The target is the proofreading thioesterase EntH from Citrobacter koseri.

Target sequence: MIWKRHLTLDELNATSLNTMVAHLAIVYTRLGDDVLEAEMPVDARTHQPFGLLHGGASAALAETLGSMAGYLMTRDGQCVVGTELNATHHRAVSQGKVRGVCQPLHLGRQSQSWEIVIFDEQGRRCCTCRLGTAVMG

Starting nanobody, numbered sequentially rather than by an antibody scheme: EVQLVESGGGLVQPGGSLTLSCAASGFTSDNSAMAWYRQAPGKKRELVAYINNFLATYYMDSVKGRFTISRDNAKNSVYLQMNSLRAEDTAVYYCAKFVFINGPGVFGMRDYWGQGTLVTVSS

Structure prediction before any mutation:
Amino acid sequence: MIWKRHLTLDELNATSLNTMVAHLAIVYTRLGDDVLEAEMPVDARTHQPFGLLHGGASAALAETLGSMAGYLMTRDGQCVVGTELNATHHRAVSQGKVRGVCQPLHLGRQSQSWEIVIFDEQGRRCCTCRLGTAVMG
Amino acid sequence: EVQLVESGGGLVQPGGSLTLSCAASGFTSDNSAMAWYRQAPGKKRELVAYINNFLATYYMDSVKGRFTISRDNAKNSVYLQMNSLRAEDTAVYYCAKFVFINGPGVFGMRDYWGQGTLVTVSS
Repeated sequence: MIWKRHLTLDELNATSLNTMVAHLAIVYTRLGDDVLEAEMPVDARTHQPFGLLHGGASAALAETLGSMAGYLMTRDGQCVVGTELNATHHRAVSQGKVRGVCQPLHLGRQSQSWEIVIFDEQGRRCCTCRLGTAVMG
Repeated sequence: EVQLVESGGGLVQPGGSLTLSCAASGFTSDNSAMAWYRQAPGKKRELVAYINNFLATYYMDSVKGRFTISRDNAKNSVYLQMNSLRAEDTAVYYCAKFVFINGPGVFGMRDYWGQGTLVTVSS
């Protein structure tokens, strides 16, 4: 496992209470050896005005995953700061849920780069994201 | 300096009740969550209950309906009411405080831990 902090899914999800993460109903579902995954519903909480998954909701899912993954790669006394986020939207989703899969692209002492790919229920790639973070502390 | 001091542990019969208290001192007004963890002999420390600054709560499945976490921000204290205690609840219970680090775009927290208070559930 690559993680420097050893939190459980219960601990991760507890941090979401009364935040935007819970408001969007994002739930962390897997912490693997080099991957963090979460799910997000596609419904009125995450729809844009015309009934498709809001591109900003997808970006919020990616930011959530990448920031948490970045934090899990820090030691006591350190934190991370997001520096940039990009998202490329490939496919519309109108209902159900999406799954975000966060994996590292680069893990430096002072900077990190994360890829977050968002899939629909059929496993099709709907959004590709990259989050850059700086390690502070 | 900052401190977390637990109290209220002890010996209790199965089916009994205890209230654990944790007083936090030396902290400024902060955005934080507080929690109770426990560690039984030979087991890993586990999250029992969690409460954030807005009083939202989380409980591990085995204690839902039996345990209640609460906090009093004016006293910088967190409490765990434990009812219907069972032998498997025997453990050292730890108070934790998670202070969220402030700053633009910052993601992180500092954790602080008490020394623990022993709860023994035995007939």

Nothing here was measured; every structure and every effect on binding is a prediction.

## Variant 1: Y58N/G108W

Binder Y58, in CDR2, hydrogen-bonded to target D10 and lay against both D10 and A14, while G108 in CDR3 only grazed target Y71 and C79. With Y58N/G108W, computed binding went down sharply, and the starting design remained the current lead. The variant could not be placed reliably on the target. Either the lost ring or the bulk of a tryptophan replacing glycine could have been responsible.

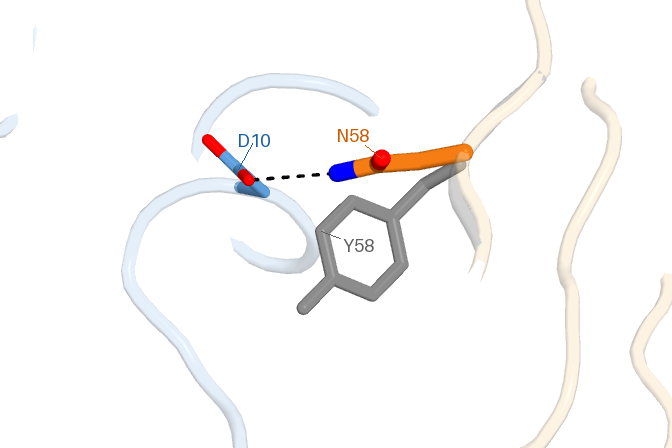
Y58N near target D10, with the old binder laid onto the new pose, the old side chain in gray, the new one in orange and target residues in blue. In every panel, a dashed line is a polar contact in that particular model; the description keeps to bonds found in a majority of the models.

## Variant 2: V106F

V106F enlarged a CDR3 valine that rested on C79 and V81 in a target strand. Predicted binding was far weaker, and the valine stayed. No trustworthy pose emerged, so it is only a guess that a rigid ring fitted poorly against this strand.

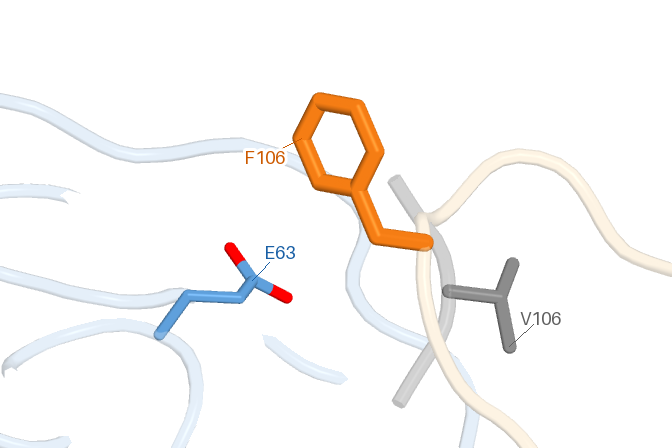
V106F with target E63, the old binder superposed on the new pose.

## Variant 3: Y58F/M109R

Y58F/M109R removed the hydroxyl that bonded to target D10 and replaced a CDR3 methionine that just brushed target Y71. The variant ranked far higher and became the current lead. F58 still covered D10 and A14, while R109 both lay against Y71 and hydrogen-bonded to it. That added contact makes the arginine the more plausible contributor, although the pair did not separate the two effects.

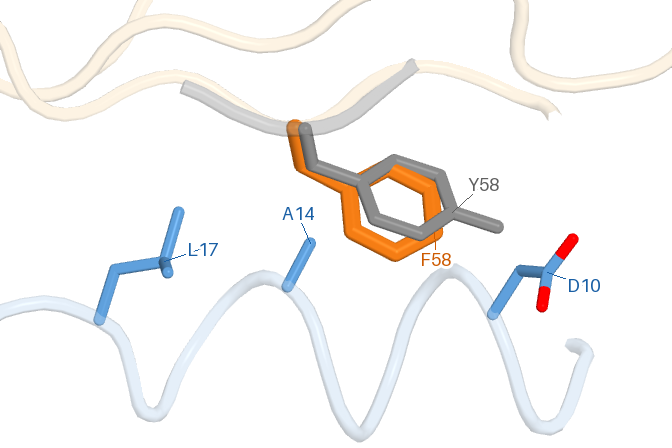
Y58F beside target D10, A14 and L17.

## Variant 4: Y50F

In CDR2, Y50 sat on target A14 and L17, and Y50F took away only its hydroxyl. Computed binding went down, so the substitution was dropped. F50 touched the same two residues, leaving the loss unexplained by the contacts.

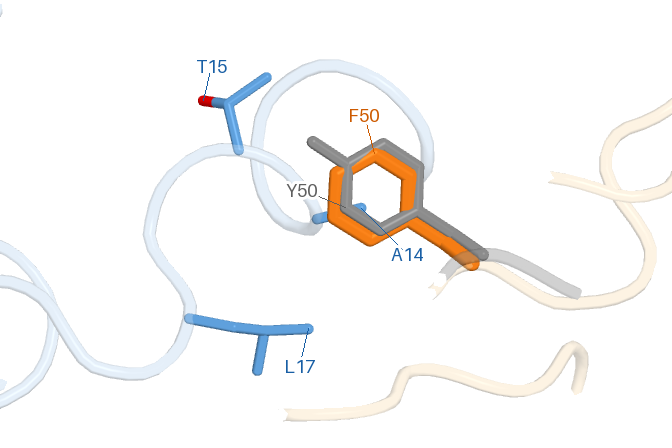
Y50F with target A14, T15 and L17.

## Variant 5: V106R

V106R put a long, charged side chain in place of the valine on target C79 and V81. Predicted binding was stronger, and this became the current lead. R106 kept both contacts and reached target M136, while binder R109 gained a backbone-to-backbone hydrogen bond with target G77. Arginine's flexible stem can probably lie along the strand in a way that phenylalanine's ring could not, which suggests that shape mattered more than size.

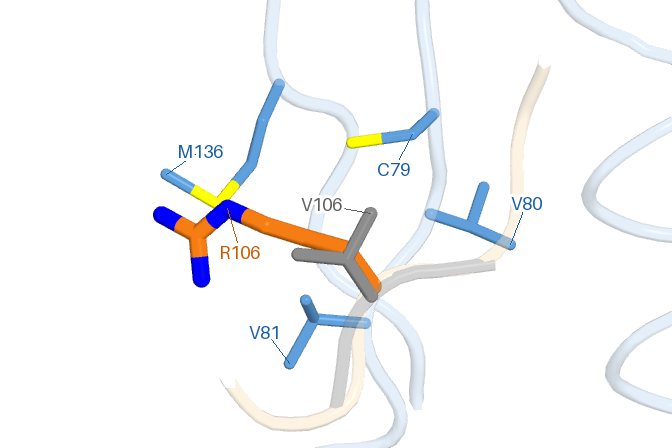
V106R with target C79, V80, V81 and M136.

## Variant 6: F107M

F107M altered a CDR3 residue that nestled against target S67, M68 and Y71 on a helix and V80 on the strand, and shared a backbone hydrogen bond with V80. Computed binding hardly moved, and F107 was retained. Methionine preserved the helix contacts and the backbone bond, though not the packing against V80. Elsewhere, binder F54 met target N18, and R109 came near the similarly charged target R5. A sizeable, flexible hydrophobic residue could apparently stand in for the ring.

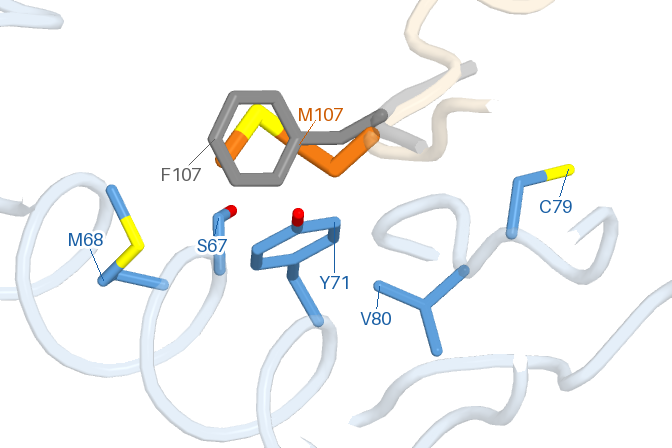
F107M among target S67, M68, Y71, C79 and V80.

## Variant 7: I101W

I101W enlarged a CDR3 residue that leaned on target G77 and C79. It ranked lower and was not kept. The tryptophan added contacts with target Q78 and G137, but binder R109 lost its backbone bond to G77, R110 its contact with G77, and D111 its backbone hydrogen bond to target D76. The indole seems to have made room for itself at the expense of the rest of CDR3.

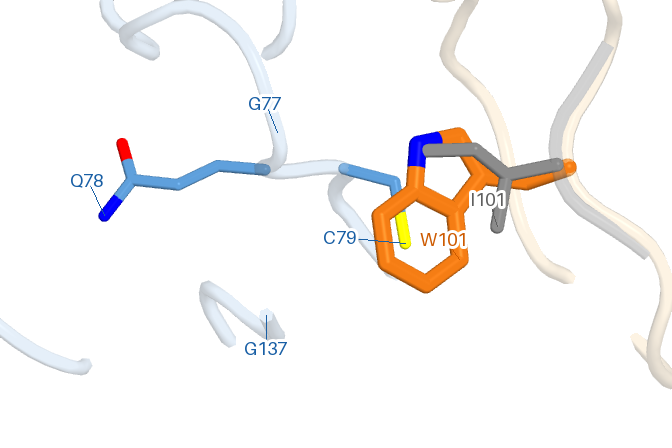
I101W with target G77, Q78, C79 and G137.

## Variant 8: R109N

R109N shortened the arginine that engaged target Y71 and bonded through its backbone to target G77. Predicted binding was weaker, so the arginine stayed. N109 made the same kinds of contact, but binder R110 slipped off G77, and target N18 exchanged its contact with binder A56 for one with F54. Arginine's length or charge may help seat the loop, though the local contacts did not show how.

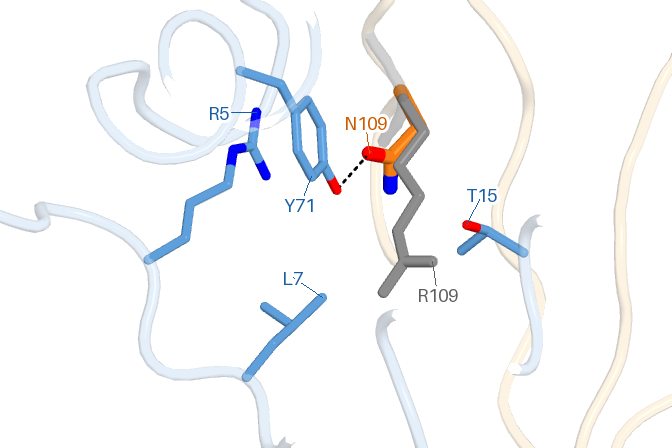
R109N with target R5, L7, T15 and Y71.

## Variant 9: F54D/F58Y

F54D/F58Y changed two CDR2 rings: F54, which skimmed target N18, and F58, which lay over target D10 and A14. Computed binding went up slightly, making this the current lead. D54 now sat against N18 and hydrogen-bonded to it. The restored Y58 regained its bond to D10 and also touched target N13, and binder Y50 settled against target L17. A carboxylate suits an asparagine amide, but either new hydrogen bond could account for the small gain.

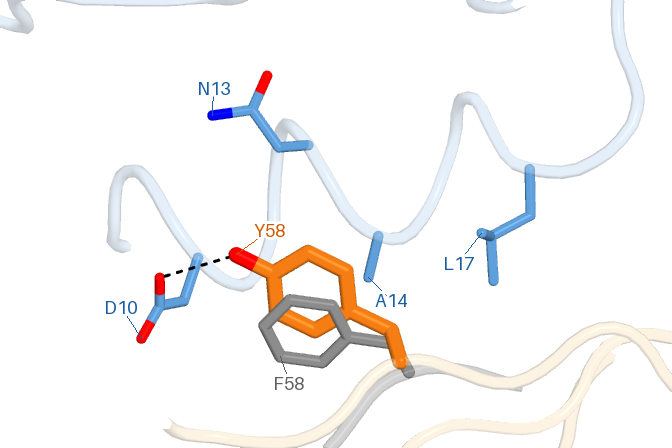
F58Y beside target D10, N13, A14 and L17.

## Variant 10: N52M/F107W

N52 in CDR2 hydrogen-bonded to the backbone of target L17, and binder F107 touched target S67, M68, Y71 and V80. N52M/F107W ranked about level with the current lead and was not adopted. M52 traded the hydrogen bond for nonpolar contact with L17. W107 kept the backbone bond to V80 and shifted its packing to target T64, S67 and M68. Both substitutions may have been tolerated, or one may have offset the other.

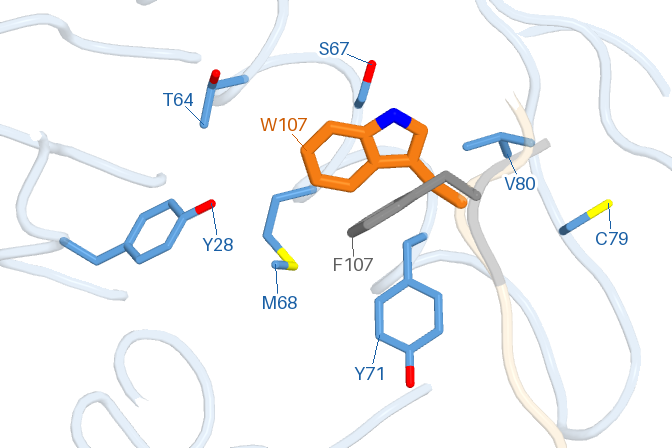
F107W among target Y28, T64, S67, M68, Y71, C79 and V80.

## Variant 11: D54N/P104Y

D54N/P104Y neutralized the aspartate bonded to target N18 and replaced a CDR3 proline in glancing contact with target V81. Predicted binding was much weaker, and both were discarded. N54 lost the hydrogen bond, Y104 made no more of V81 than proline had, and binder Y50 came off target L17. The cost could lie in the missing bond or in the loss of proline's restraint on the loop.

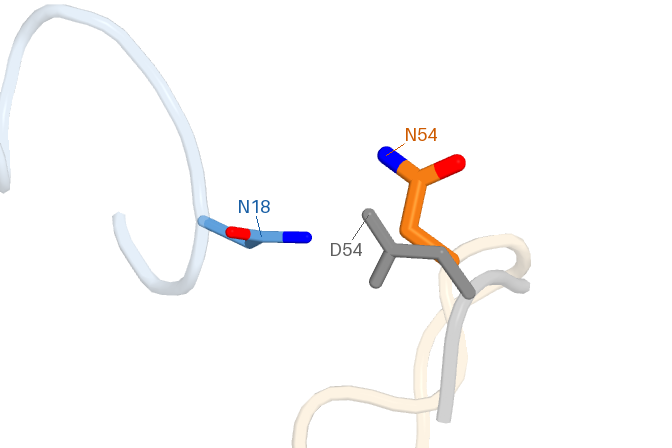
D54N next to target N18.

## Variant 12: Y50I/R109Y

Y50I/R109Y replaced the ring on target A14 and L17 along with the arginine bonded to target Y71 and G77. The pair ranked far lower, leaving the current lead in place. I50 scarcely reached its partners, and Y109 touched Y71 but made neither hydrogen bond. Binder Y37, in the framework, also lost its packing on target E11, as did I101 on target G77 and Q78. Both CDRs appear to have loosened, so neither substitution can take the blame alone.

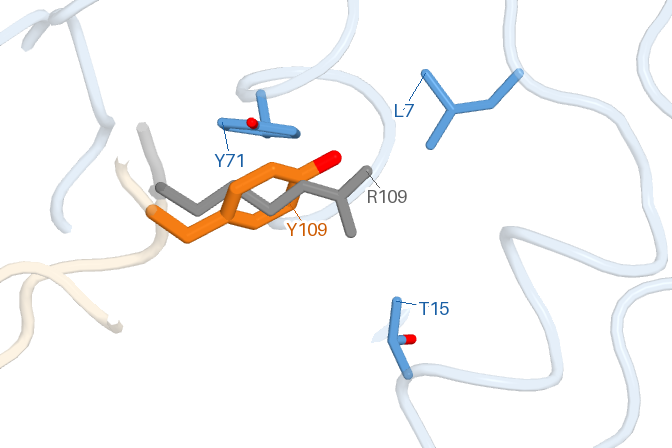
R109Y with target L7, T15 and Y71.

## Variant 13: Y58N/D111N

Binder Y58 bonded to target D10 and covered N13 and A14, while D111 in CDR3 made a backbone hydrogen bond to target D76 despite their shared negative charge. Y58N/D111N left computed binding essentially unchanged and was not carried forward. N58 only grazed target A14 and L17, and binder Y50, D54 and A56 lost contacts with target L17 or N18. N111 kept its bond without the repulsion, which may have compensated. Since Y58N was tolerable here, G108W became the likelier culprit in variant 1, albeit in a different background.

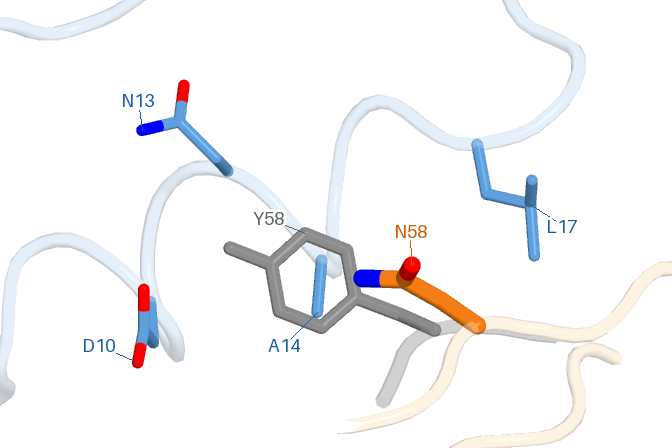
Y58N with target D10, N13, A14 and L17.

## Variant 14: Y50N/Y58R

Y50N/Y58R removed both CDR2 tyrosines from the target surface formed by D10, N13, A14 and L17. Computed binding went down, and the tyrosines stayed. R58 formed a salt bridge with D10 and still touched N13 and A14. N50 held only A14, with binder N52 now leaning on L17, and R109 lost its backbone bond to target G77. The salt bridge apparently could not make up for what the rings had provided.

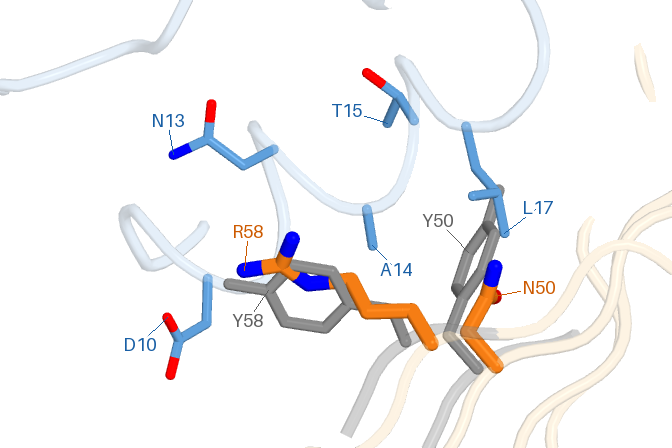
Y58R and Y50N with target D10, N13, A14, T15 and L17.

## Variant 15: G105L/F107T

G105L/F107T enlarged a CDR3 glycine that skimmed target V80, V81 and G82, and shrank the phenylalanine on target S67, M68, Y71 and V80. Predicted binding was far weaker, and neither was kept. L105 rested on V81, but T107 retained only Y71 and the backbone bond to V80. Binder R109 drew close to the positive target R5, making a backbone hydrogen bond, while A56 left target L17 and I101 left target Q78. Threonine probably underfilled the site, and losing the glycine may also have strained the loop.

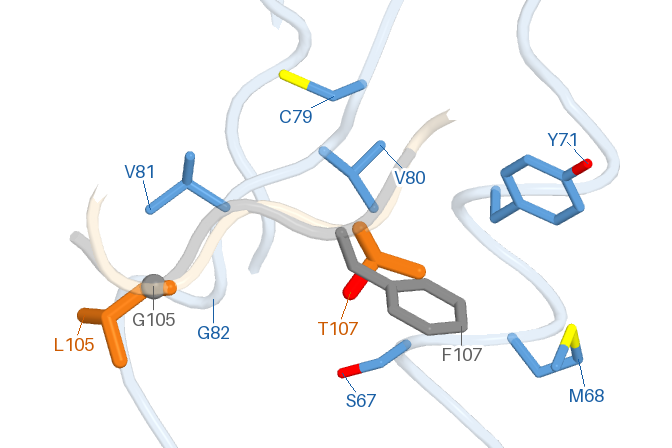
F107T and G105L with target S67, M68, Y71, C79, V80, V81 and G82.

## Variant 16: T57L

T57L changed a CDR2 residue that had only marginal contact with target L17. The variant ranked lower and was set aside. Leucine engaged L17 no better, while binder Y50 lost target A14 and L17, and N52 lost its bond to the L17 backbone. New contacts from binder R109 to target R5 and from R110 to target D76 did not compensate. The β-branched threonine may help hold CDR2 in shape.

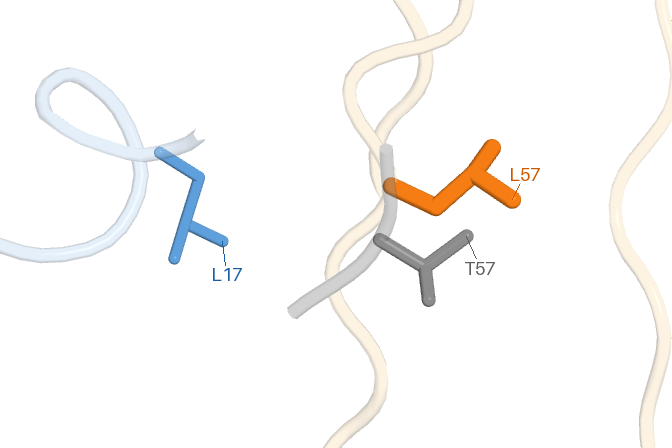
T57L near target L17.

## Variant 17: F107T

F107T, now on its own, removed the ring from target S67, M68, Y71 and V80. Computed binding went down, and the current lead stood. T107 kept S67, Y71 and the backbone bond, but no longer packed against M68 or V80. Binder D54 let go of target N18 and I101 of target Q78, although R109 gained a backbone bond to target R5. Set beside methionine and tryptophan, this points to a need for hydrophobic bulk. The drop was smaller than in variant 15, suggesting that G105L had added to the damage there.

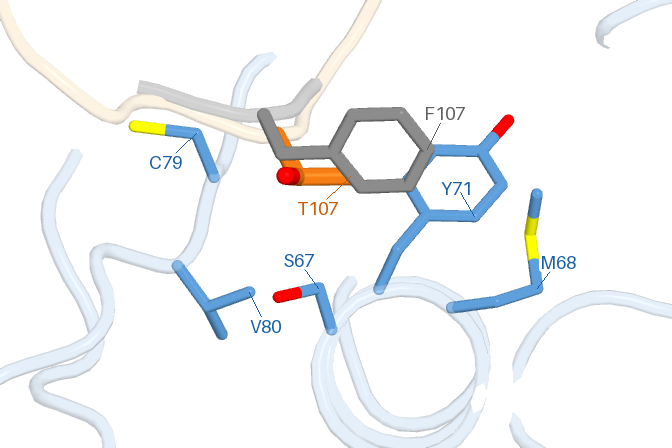
F107T among target S67, M68, Y71, C79 and V80.

## The final design

The best design was variant 9, which differed from the start by F54D/V106R/M109R. It ranked far higher than the starting nanobody, and its interface was predicted with confidence.

Final sequence: EVQLVESGGGLVQPGGSLTLSCAASGFTSDNSAMAWYRQAPGKKRELVAYINNDLATYYMDSVKGRFTISRDNAKNSVYLQMNSLRAEDTAVYYCAKFVFINGPGRFGRRDYWGQGTLVTVSS

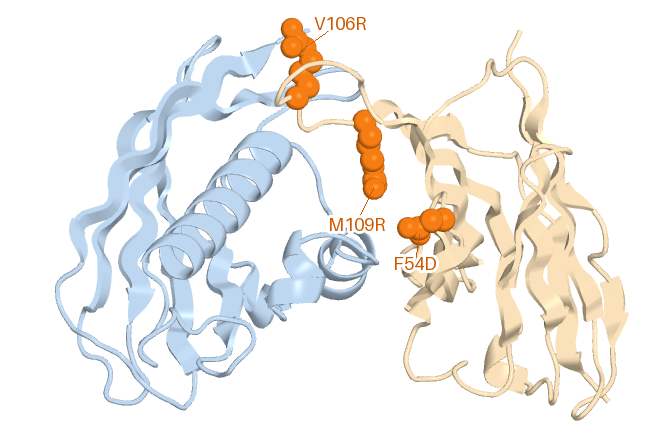
The whole final complex, with the target in pale blue, the binder in pale orange and the side chains that differ from the start as orange spheres.

## What this target wants

In CDR3, the predictions favored a large hydrophobic residue at 107, lying on the target helix at S67, M68 and Y71 with its backbone bonded to V80. Phenylalanine and methionine served about equally. Arginine was preferred on either side, at 106 reaching target C79 and M136, and at 109 engaging target Y71 and G77. A modestly sized I101 went with intact contacts from binder R109, R110 and D111 to the target's D76 and G77.

In CDR2, they favored tyrosine at 50 on target A14 and L17, and an aromatic ring at 58 over D10 and A14, though that ring was less essential. Small polar residues at 52 and 54 supplied hydrogen bonds to the target's L17 backbone and to N18. Framework Y37 and L47 held target E11 but were never varied.

The single substitutions that weakened predicted binding were phenylalanine at 50 or 106, leucine at 57, tryptophan at 101, threonine at 107 and asparagine at 109. Bulky replacements for binder P104, G105 and G108 also deserve caution, although they were tried only in pairs. Extra contacts at one position generally did not pay when neighboring binder residues lost theirs.